Biochemist: The target is bacteriohemerythrin from Dechloromonas: MTEQVVVPLTGIEEIDQQHTQLVKCLDDLQDYIGSSYGFAAGFTALNTLMDYTRFHFAFEEQLLGQWNYPHLDNHIAEHKAIADDVAALWDGIEAGQEIDEKMVQTIRGWILDHIKAEDLQYANFLADSALP

The starting antibody Fv, numbered sequentially along each chain, is: VH: DVQLQESGPSLVKPSQTLSLTCSVTGDSIDDKFWSWIRKFPGNRLEYMGYVFNARFTYYNPSLKSRISITRDTSKNQYYLDLNSVTTEDTATYYCANQAYDYWGQGTLVTVSA VL: DIVLTQSPATLSVTPGNSVSLSCRASQSKGIILHWYQQKSHESPRLLIKAASTRASGIPSRFSGSGSGTDFTLSINSVETEDFGMYFCQQVGTTPYTFGGGTKLEIK

The predicted pose of the binder on its target:
Amino acid sequence: MTEQVVVPLTGIEEIDQQHTQLVKCLDDLQDYIGSSYGFAAGFTALNTLMDYTRFHFAFEEQLLGQWNYPHLDNHIAEHKAIADDVAALWDGIEAGQEIDEKMVQTIRGWILDHIKAEDLQYANFLADSALP
Amino acid sequence: DVQLQESGPSLVKPSQTLSLTCSVTGDSIDDKFWSWIRKFPGNRLEYMGYVFNARFTYYNPSLKSRISITRDTSKNQYYLDLNSVTTEDTATYYCANQAYDYWGQGTLVTVSA
Amino acid sequence: DIVLTQSPATLSVTPGNSVSLSCRASQSKGIILHWYQQKSHESPRLLIKAASTRASGIPSRFSGSGSGTDFTLSINSVETEDFGMYFCQQVGTTPYTFGGGTKLEIK
């Protein structure tokens, strides 16, 4: 029995809702890998993940800008690295490469590690800065 | 130097659609959030919604299915459509950027028979 | 929805004196609070972002403070150009909401 993935809460309702949806996009992609739905379903699932990732990263960046977050440039750089890696997977899928379990777990790791390390960091900044 | 400018009709009849344009210069509208806000008589401000792109928008639940916010990146413009207006929709309408540090001048729209 | 309650509704002040304007939120969680000035026939002007950071070009006589549910805009040595309406806005939780405003007028 594998441990259920837990998405840490930032305490920022919109961000936490978006994190939940992002994990759902990852779960949908994983469900299509071992299925008989074919390339169209996997292609659609990865495209949905890419669209949602772009939206979520932009939303976080604008929010952190409004907070005057001092590490915004680093956060943007990590977002870009993840987005570039996902885009490279997209290019491979368009060229006929299949998505396997290891690849999906790699993407899942990038996103969850980002949430744990970087998103909780800005949540702590909010608790420490303009409030106290 | 970002600049926003609202344009559209100043008078709209009840039950019609209010359609406004926000023209943006000095910044690209792509991959950013662009807002509509209105101010009623009596100084009450209401956040109406934002557009990021055609797939990702936010609309205030108070406006529900009456509101649509869209964009055209080739014109660097975004738009407000508010359907089925009543006299209660009479307000000054503003567009604003995602940091809220640039606003248009505002356009008064009167809904009257 | 997060309700922002501004007080007082009207504040009369002699130029040169200092004032504080209050904005109280109905909950403490998910608040990013901005302050605006709006003069007659003008659009809102961002003064303070994230409770305490002055926006670009805003004079140092304006300052913001507060946390949780209680936020304050302070104006040290009010000038004649400062008279007008002041609004708070929260942008941390949708629907984003505004306070009802405080009118700053000459005494």

Structural biologist: Every structure and effect described here comes from a prediction model, and real binding may differ.

Biochemist: What happens with VH D31W and VH Y50K?

Structural biologist: The pair is predicted to be severely damaging. In the template, the best design so far, VH D31 in CDR-H1 only grazes target R54 and A58, while VH Y50 in CDR-H2 rests on target F59. The model cannot place the variant reliably. Putting charged lysine beside a phenyl ring is a plausible cause, but the bulky tryptophan could also contribute.

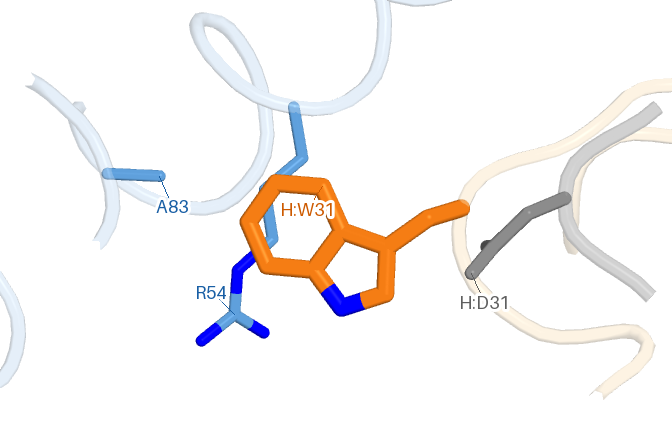
VH D31W is shown with target R54 and A83, with the old side chain in gray, the new one in orange and target residues in blue. Throughout, dashed lines are the polar contacts of just the one model drawn; a bond that most other predictions lack is treated as absent in the text.

Biochemist: And VH F33Y with VH Y50T?

Structural biologist: This is expected to be a far weaker binder, again with no dependable binding position. VH F33 in CDR-H1 lies against target F55, A58, F59 and Q62, a largely nonpolar helix face. Tyrosine adds a hydroxyl there, while threonine removes the VH ring touching target F59. Either might disturb that patch.

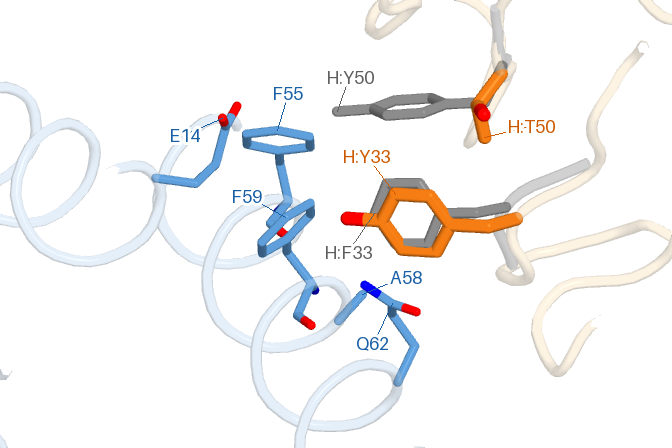
VH F33Y and Y50T are overlaid on the template's pose, with target E14, F55, A58, F59 and Q62.

Biochemist: What about VH F33L with VL Y96H?

Structural biologist: These edits are predicted to be tolerated, with no real gain, so the template stays. Leucine touches the same target residues as phenylalanine, suggesting that a ring is dispensable there. In CDR-L3, VL Y96 only brushed target F59, whereas histidine hydrogen-bonds to target E14. Other hydrogen bonds appear too, but VH Y100 loses its packing on target Q66.

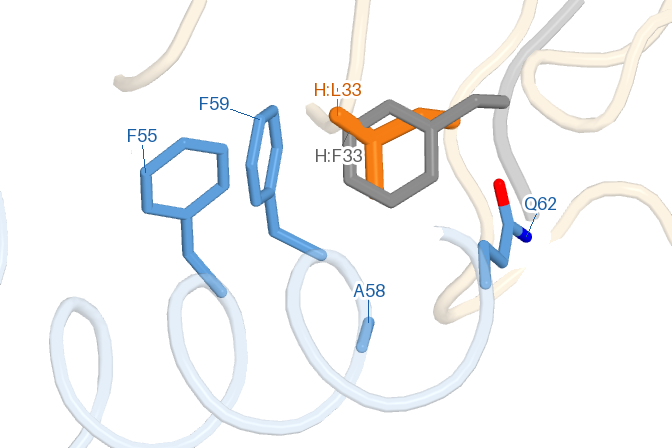
VH F33L is shown with target F55, A58, F59 and Q62.

Biochemist: Suppose VH F33L comes with VH F56N instead?

Structural biologist: That variant is more likely to bind, by the model, and becomes the template. VH L33 keeps target A58, F59 and Q62 and adds a backbone hydrogen bond to Q62, while VH Y50 picks up target F55. In CDR-H2, VH F56 lay against target D51, Y52 and F55. Asparagine still touches F55 and hydrogen-bonds to D51, as VH N53 now does, although VH R55 loses its salt bridge to D51. An amide probably suits that acidic neighbor better than a ring, but neither edit is tested alone.

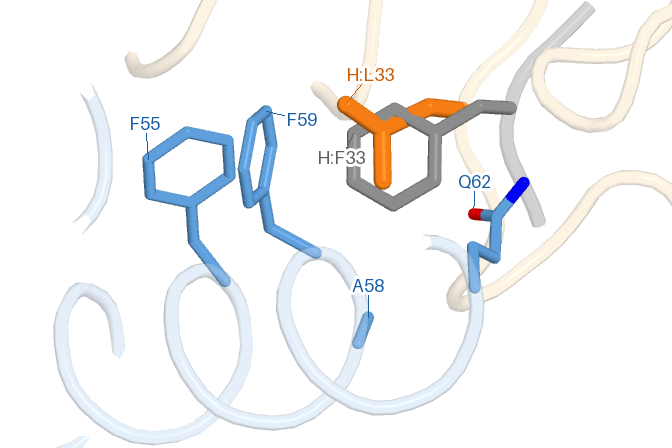
VH F33L is shown beside target F55, A58, F59 and Q62.

Biochemist: How do VH Q98F and VL A55L fare?

Structural biologist: Together they are predicted to be advantageous, and both are carried forward. VH Q98 in CDR-H3 touched target Q62 and made a backbone hydrogen bond to target Q66. Phenylalanine preserves both and also reaches target F59, plausibly covering more of the aromatic patch. VL position 55 in CDR-L2 makes no lasting target contact as either residue, though an indirect contribution remains possible.

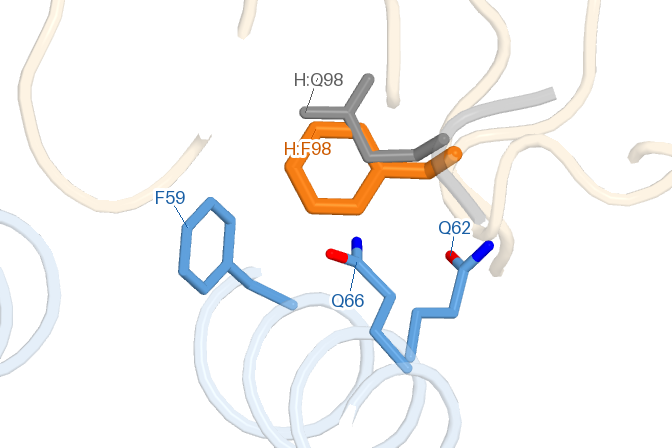
VH Q98F is shown with target F59, Q62 and Q66.

Biochemist: What do VH Y50T and VL H34F do?

Structural biologist: They make binding much less likely, by the model, which finds no convincing arrangement for the complex. The template's VH Y50 spans target F55 and F59, probably beyond threonine's reach. VL H34 in CDR-L1 hydrogen-bonds to target Q66, which a phenylalanine side chain cannot do.

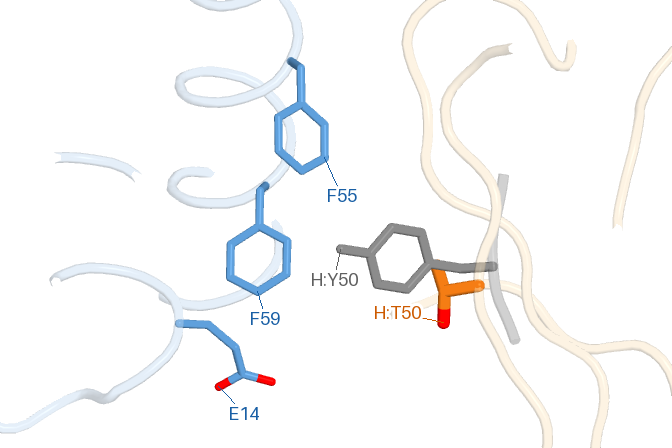
VH Y50T is shown with target E14, F55 and F59.

Biochemist: And VH K32Y with VL G92P?

Structural biologist: The variant is expected to bind about as well as the template, and is not kept. VH K32 in CDR-H1 scarcely met target Q62, whereas tyrosine settles against it. VL G92 in CDR-L3 skimmed target E13, and proline contacts the nonpolar target I12 and L63. VH D30 gains a salt bridge to target R54, while VL Y96 leaves target E14. The added contacts bring no net predicted benefit.

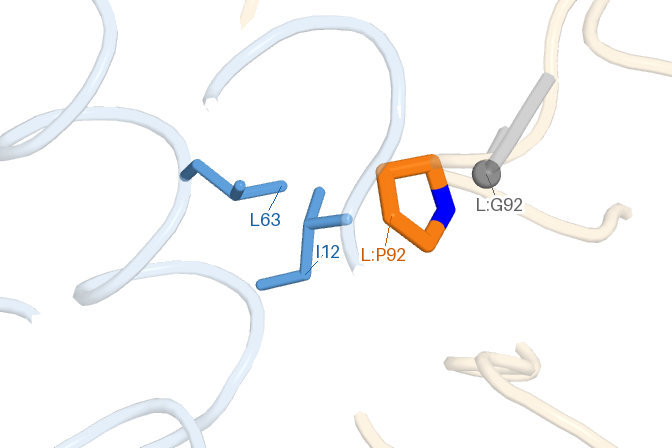
VL G92P is shown with target I12 and L63.

Biochemist: What comes of VH Y50S with VL K49P?

Structural biologist: A much weaker binder is expected, and its placement is uncertain. Serine takes the VH ring away from target F55 and F59. VL K49, a framework residue, hydrogen-bonded to the backbone of target G65 and leaned on target Q66 and N68. Proline has neither lysine's reach nor a hydrogen-bond donor, and could distort the strand.

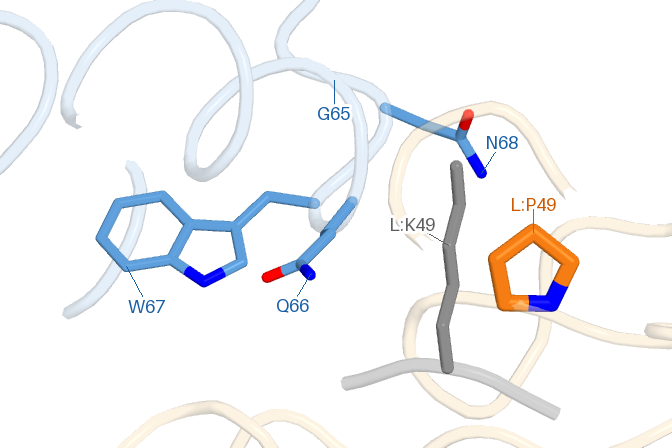
VL K49P is shown with target G65, Q66, W67 and N68.

Biochemist: How about VH F52S and VL I32M?

Structural biologist: The model predicts them to be highly damaging. VH F52 in CDR-H2 covered target R54, F55 and A58, but serine retains only F55. In CDR-L1, methionine touches target W67 just as VL I32 did. Despite some new polar contacts, hydrogen bonds to target D51 and Q66 disappear, and VH R71 approaches the similarly charged target R54. Losing the ring may loosen the fit, though methionine could share the blame.

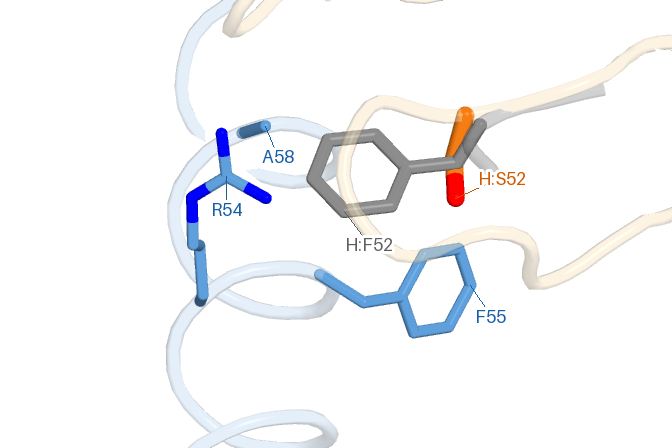
VH F52S is shown with target R54, F55 and A58.

Biochemist: What is the result for VH Y50D with VL I32D?

Structural biologist: By the model, binding is far less likely, and no trustworthy complex emerges. VH Y50 sat on target F55 and F59, and VL I32 on target W67. Both become short, charged side chains facing aromatic surfaces, where shedding water would probably be costly.

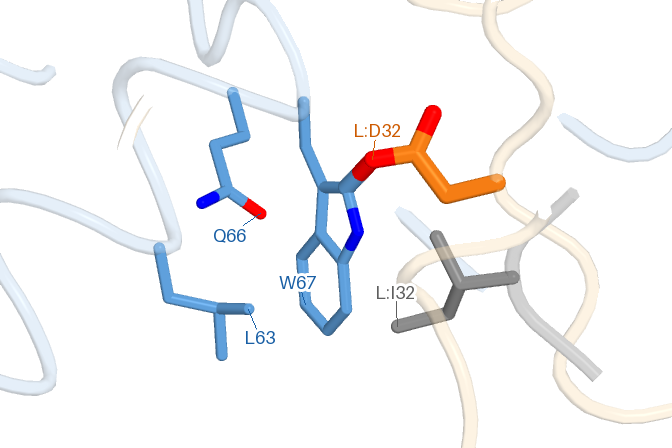
VL I32D is shown with target L63, Q66 and W67.

Biochemist: And tryptophan at two CDR-H2 positions, VH Y50W and VH N53W?

Structural biologist: This too is expected to be a far weaker binder. VH W50 still touches target F55 and F59, but VH W53 trades asparagine's hydrogen bond to target D51 for packing on D51 and target R54. Hydrogen bonds from VH N56 to D51 and from VL H34 to target Q66 also vanish. The extra bulk may push polar partners apart, so keeping a ring at VH 50 is no guarantee.

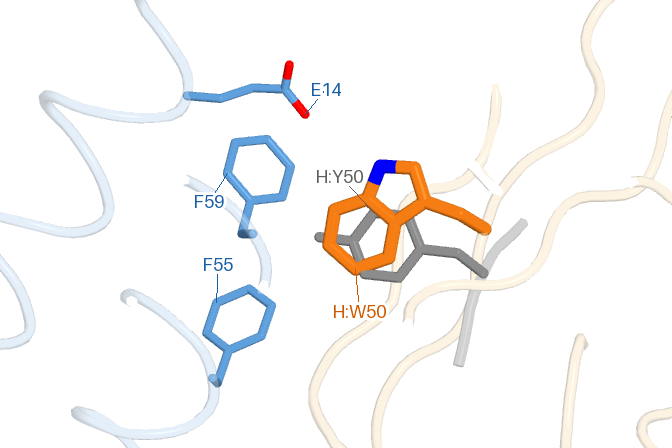
VH Y50W is shown with target E14, F55 and F59.

Biochemist: What about VH F52M with VL T94V?

Structural biologist: They are predicted to be strongly damaging. Methionine keeps phenylalanine's contacts with target R54, F55 and A58, and valine in CDR-L3 touches target E14 as threonine did. The contacts therefore don't explain the drop. A flat ring, or a hydroxyl near the glutamate, may matter, but that is conjecture.

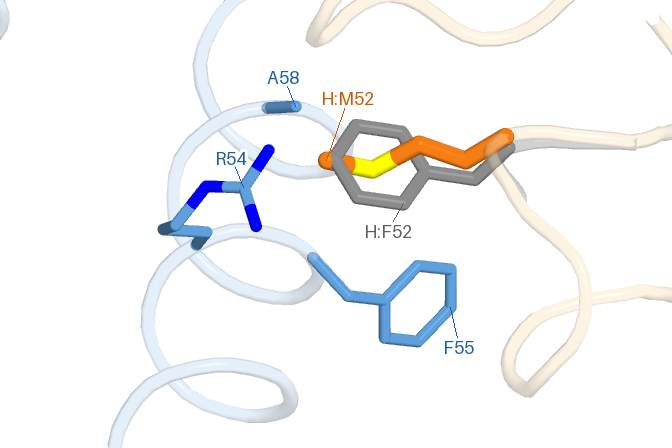
VH F52M is shown with target R54, F55 and A58.

Biochemist: How does VH Y100T with VL G92T compare?

Structural biologist: It is predicted to be tolerated, leaving the template unchanged. VH Y100 in CDR-H3 rested on target Q66, which the shorter threonine hardly reaches. VL T92 brushes target I12 and E14 instead of E13. New packing of VL I32 on target L126 and VL H34 on Q66 may offset contacts lost by VL K49 and Y96.

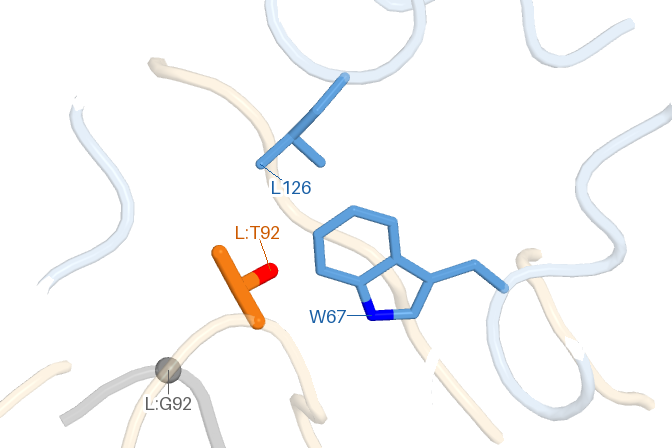
VL G92T is shown with target W67 and L126.

Biochemist: What if VH L33F restores the original residue, alongside VL A50L?

Structural biologist: A weaker binder is expected. VH F33 regains target F55 but loses target Q62, including the backbone hydrogen bond, and VH Y50 comes off target F55 and F59. The larger ring may crowd its neighbor in this template. VL L50 in CDR-L2 touches target W67 as alanine did, but its bulk could also shift the fit.

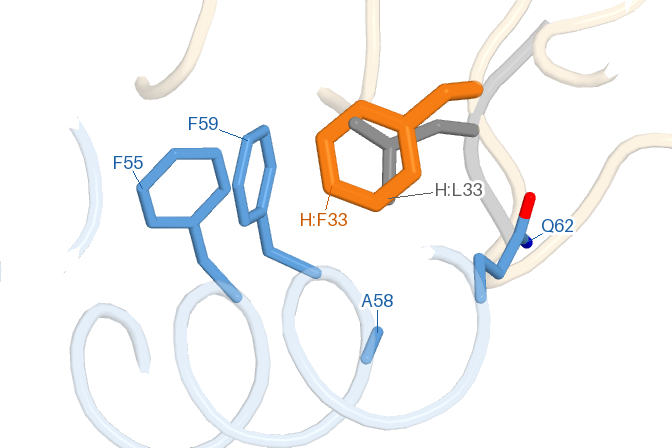
VH L33F is shown with target F55, A58, F59 and Q62.

Biochemist: And VL H34W with VL T94S?

Structural biologist: That combination is much less likely to bind, by the model. Tryptophan lies against target Q66 without histidine's hydrogen bond, while serine keeps threonine's contact with target E14. VH Y100 loses Q66 and VL A50 loses target W67. An oversized residue at VL 34 could account for this, although serine's share is unknown.

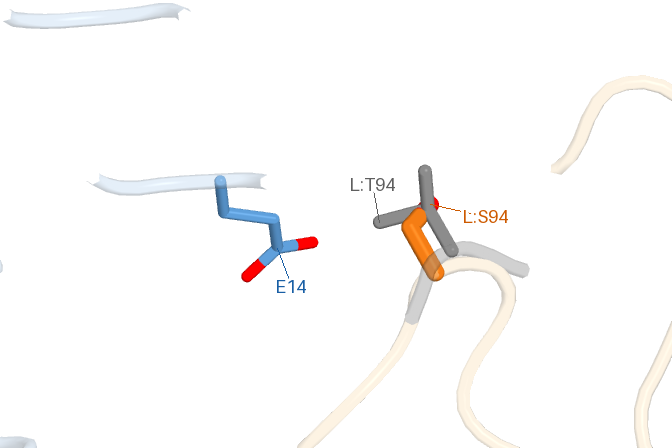
VL T94S is shown with target E14.

Biochemist: What do VH Y100F and VL G92V give?

Structural biologist: They give what is expected to be a stronger binder, which becomes the template. Phenylalanine keeps tyrosine's packing on target Q66, so the hydroxyl seems unnecessary. Where glycine only skimmed target E13, valine meets target L126, and VH F98 extends to target L63. VL I32 also reaches L126, but it did so in the double-threonine variant without overall benefit. Fuller nonpolar coverage is a reasonable explanation, with the credit shared between the edits.

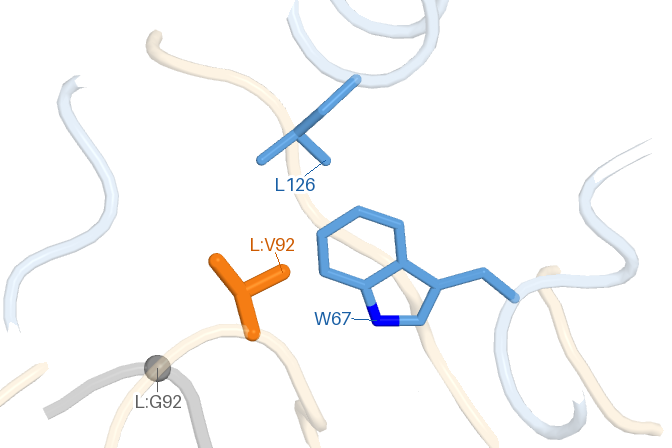
VL G92V is shown with target W67 and L126.

Biochemist: What happens with VH L33E and VH N56L?

Structural biologist: These are predicted to be very damaging. Glutamate hydrogen-bonds to target Q62, but gives up leucine's contact with target A58 and brings charge against target F55 and F59. VH N56 touches target Y52 and F55 in this template, and leucine adds nonpolar bulk against target D51. VH F52 loses A58 and VH F98 loses target L63. Both edits look chemically mismatched to their surroundings.

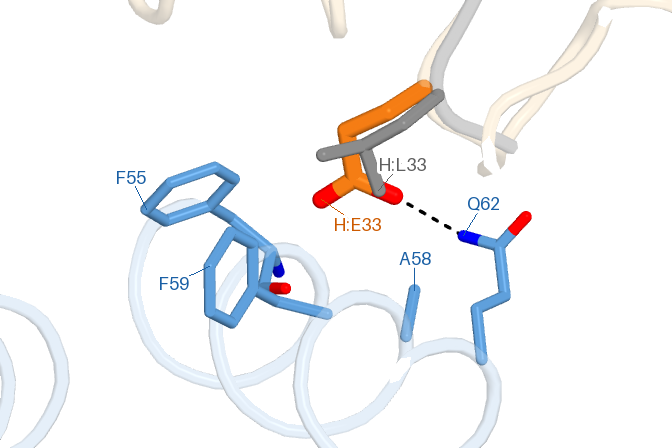
VH L33E is shown with target F55, A58, F59 and Q62.

Biochemist: Which design comes out best overall?

Structural biologist: The one carrying VH F33L, F56N, Q98F and Y100F with VL A55L and G92V. It is expected to be a far stronger binder than the start, and the model is confident in its interface. Its sequence is: VH: DVQLQESGPSLVKPSQTLSLTCSVTGDSIDDKLWSWIRKFPGNRLEYMGYVFNARNTYYNPSLKSRISITRDTSKNQYYLDLNSVTTEDTATYYCANFAFDYWGQGTLVTVSA VL: DIVLTQSPATLSVTPGNSVSLSCRASQSKGIILHWYQQKSHESPRLLIKAASTRLSGIPSRFSGSGSGTDFTLSINSVETEDFGMYFCQQVVTTPYTFGGGTKLEIK

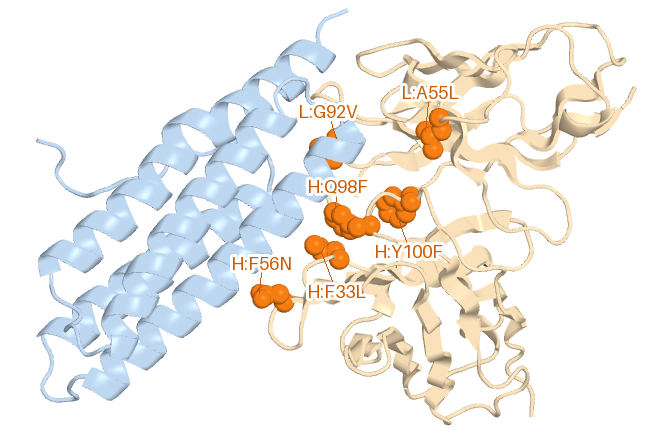
The whole final complex is shown with the target in pale blue, the binder in pale orange and side chains that differ from the start as orange spheres.

Biochemist: So what does this target want from a binder?

Structural biologist: The predictions favor nonpolar cover over the helical surface around target F55, A58, F59 and L63, supplied by VH L33, Y50, F52 and F98. Nearby, they favor VH F100 on target Q66, VL I32 and a small VL A50 on target W67, and VL V92 on target L126.

Around that core, they favor polar partners: VH N53 and R55 for target D51, with a compact VH N56 nearby, VL H34 for target Q66, VL K49 and T53 for target N68, and VL T94 for target E14.

They disfavor charge against the aromatic patches, replacing VH Y50 or F52, and swapping hydrogen-bonding residues for bulky rings. Because the edits came in pairs, each single-position preference remains an inference, and extra contacts alone do not ensure better predicted binding.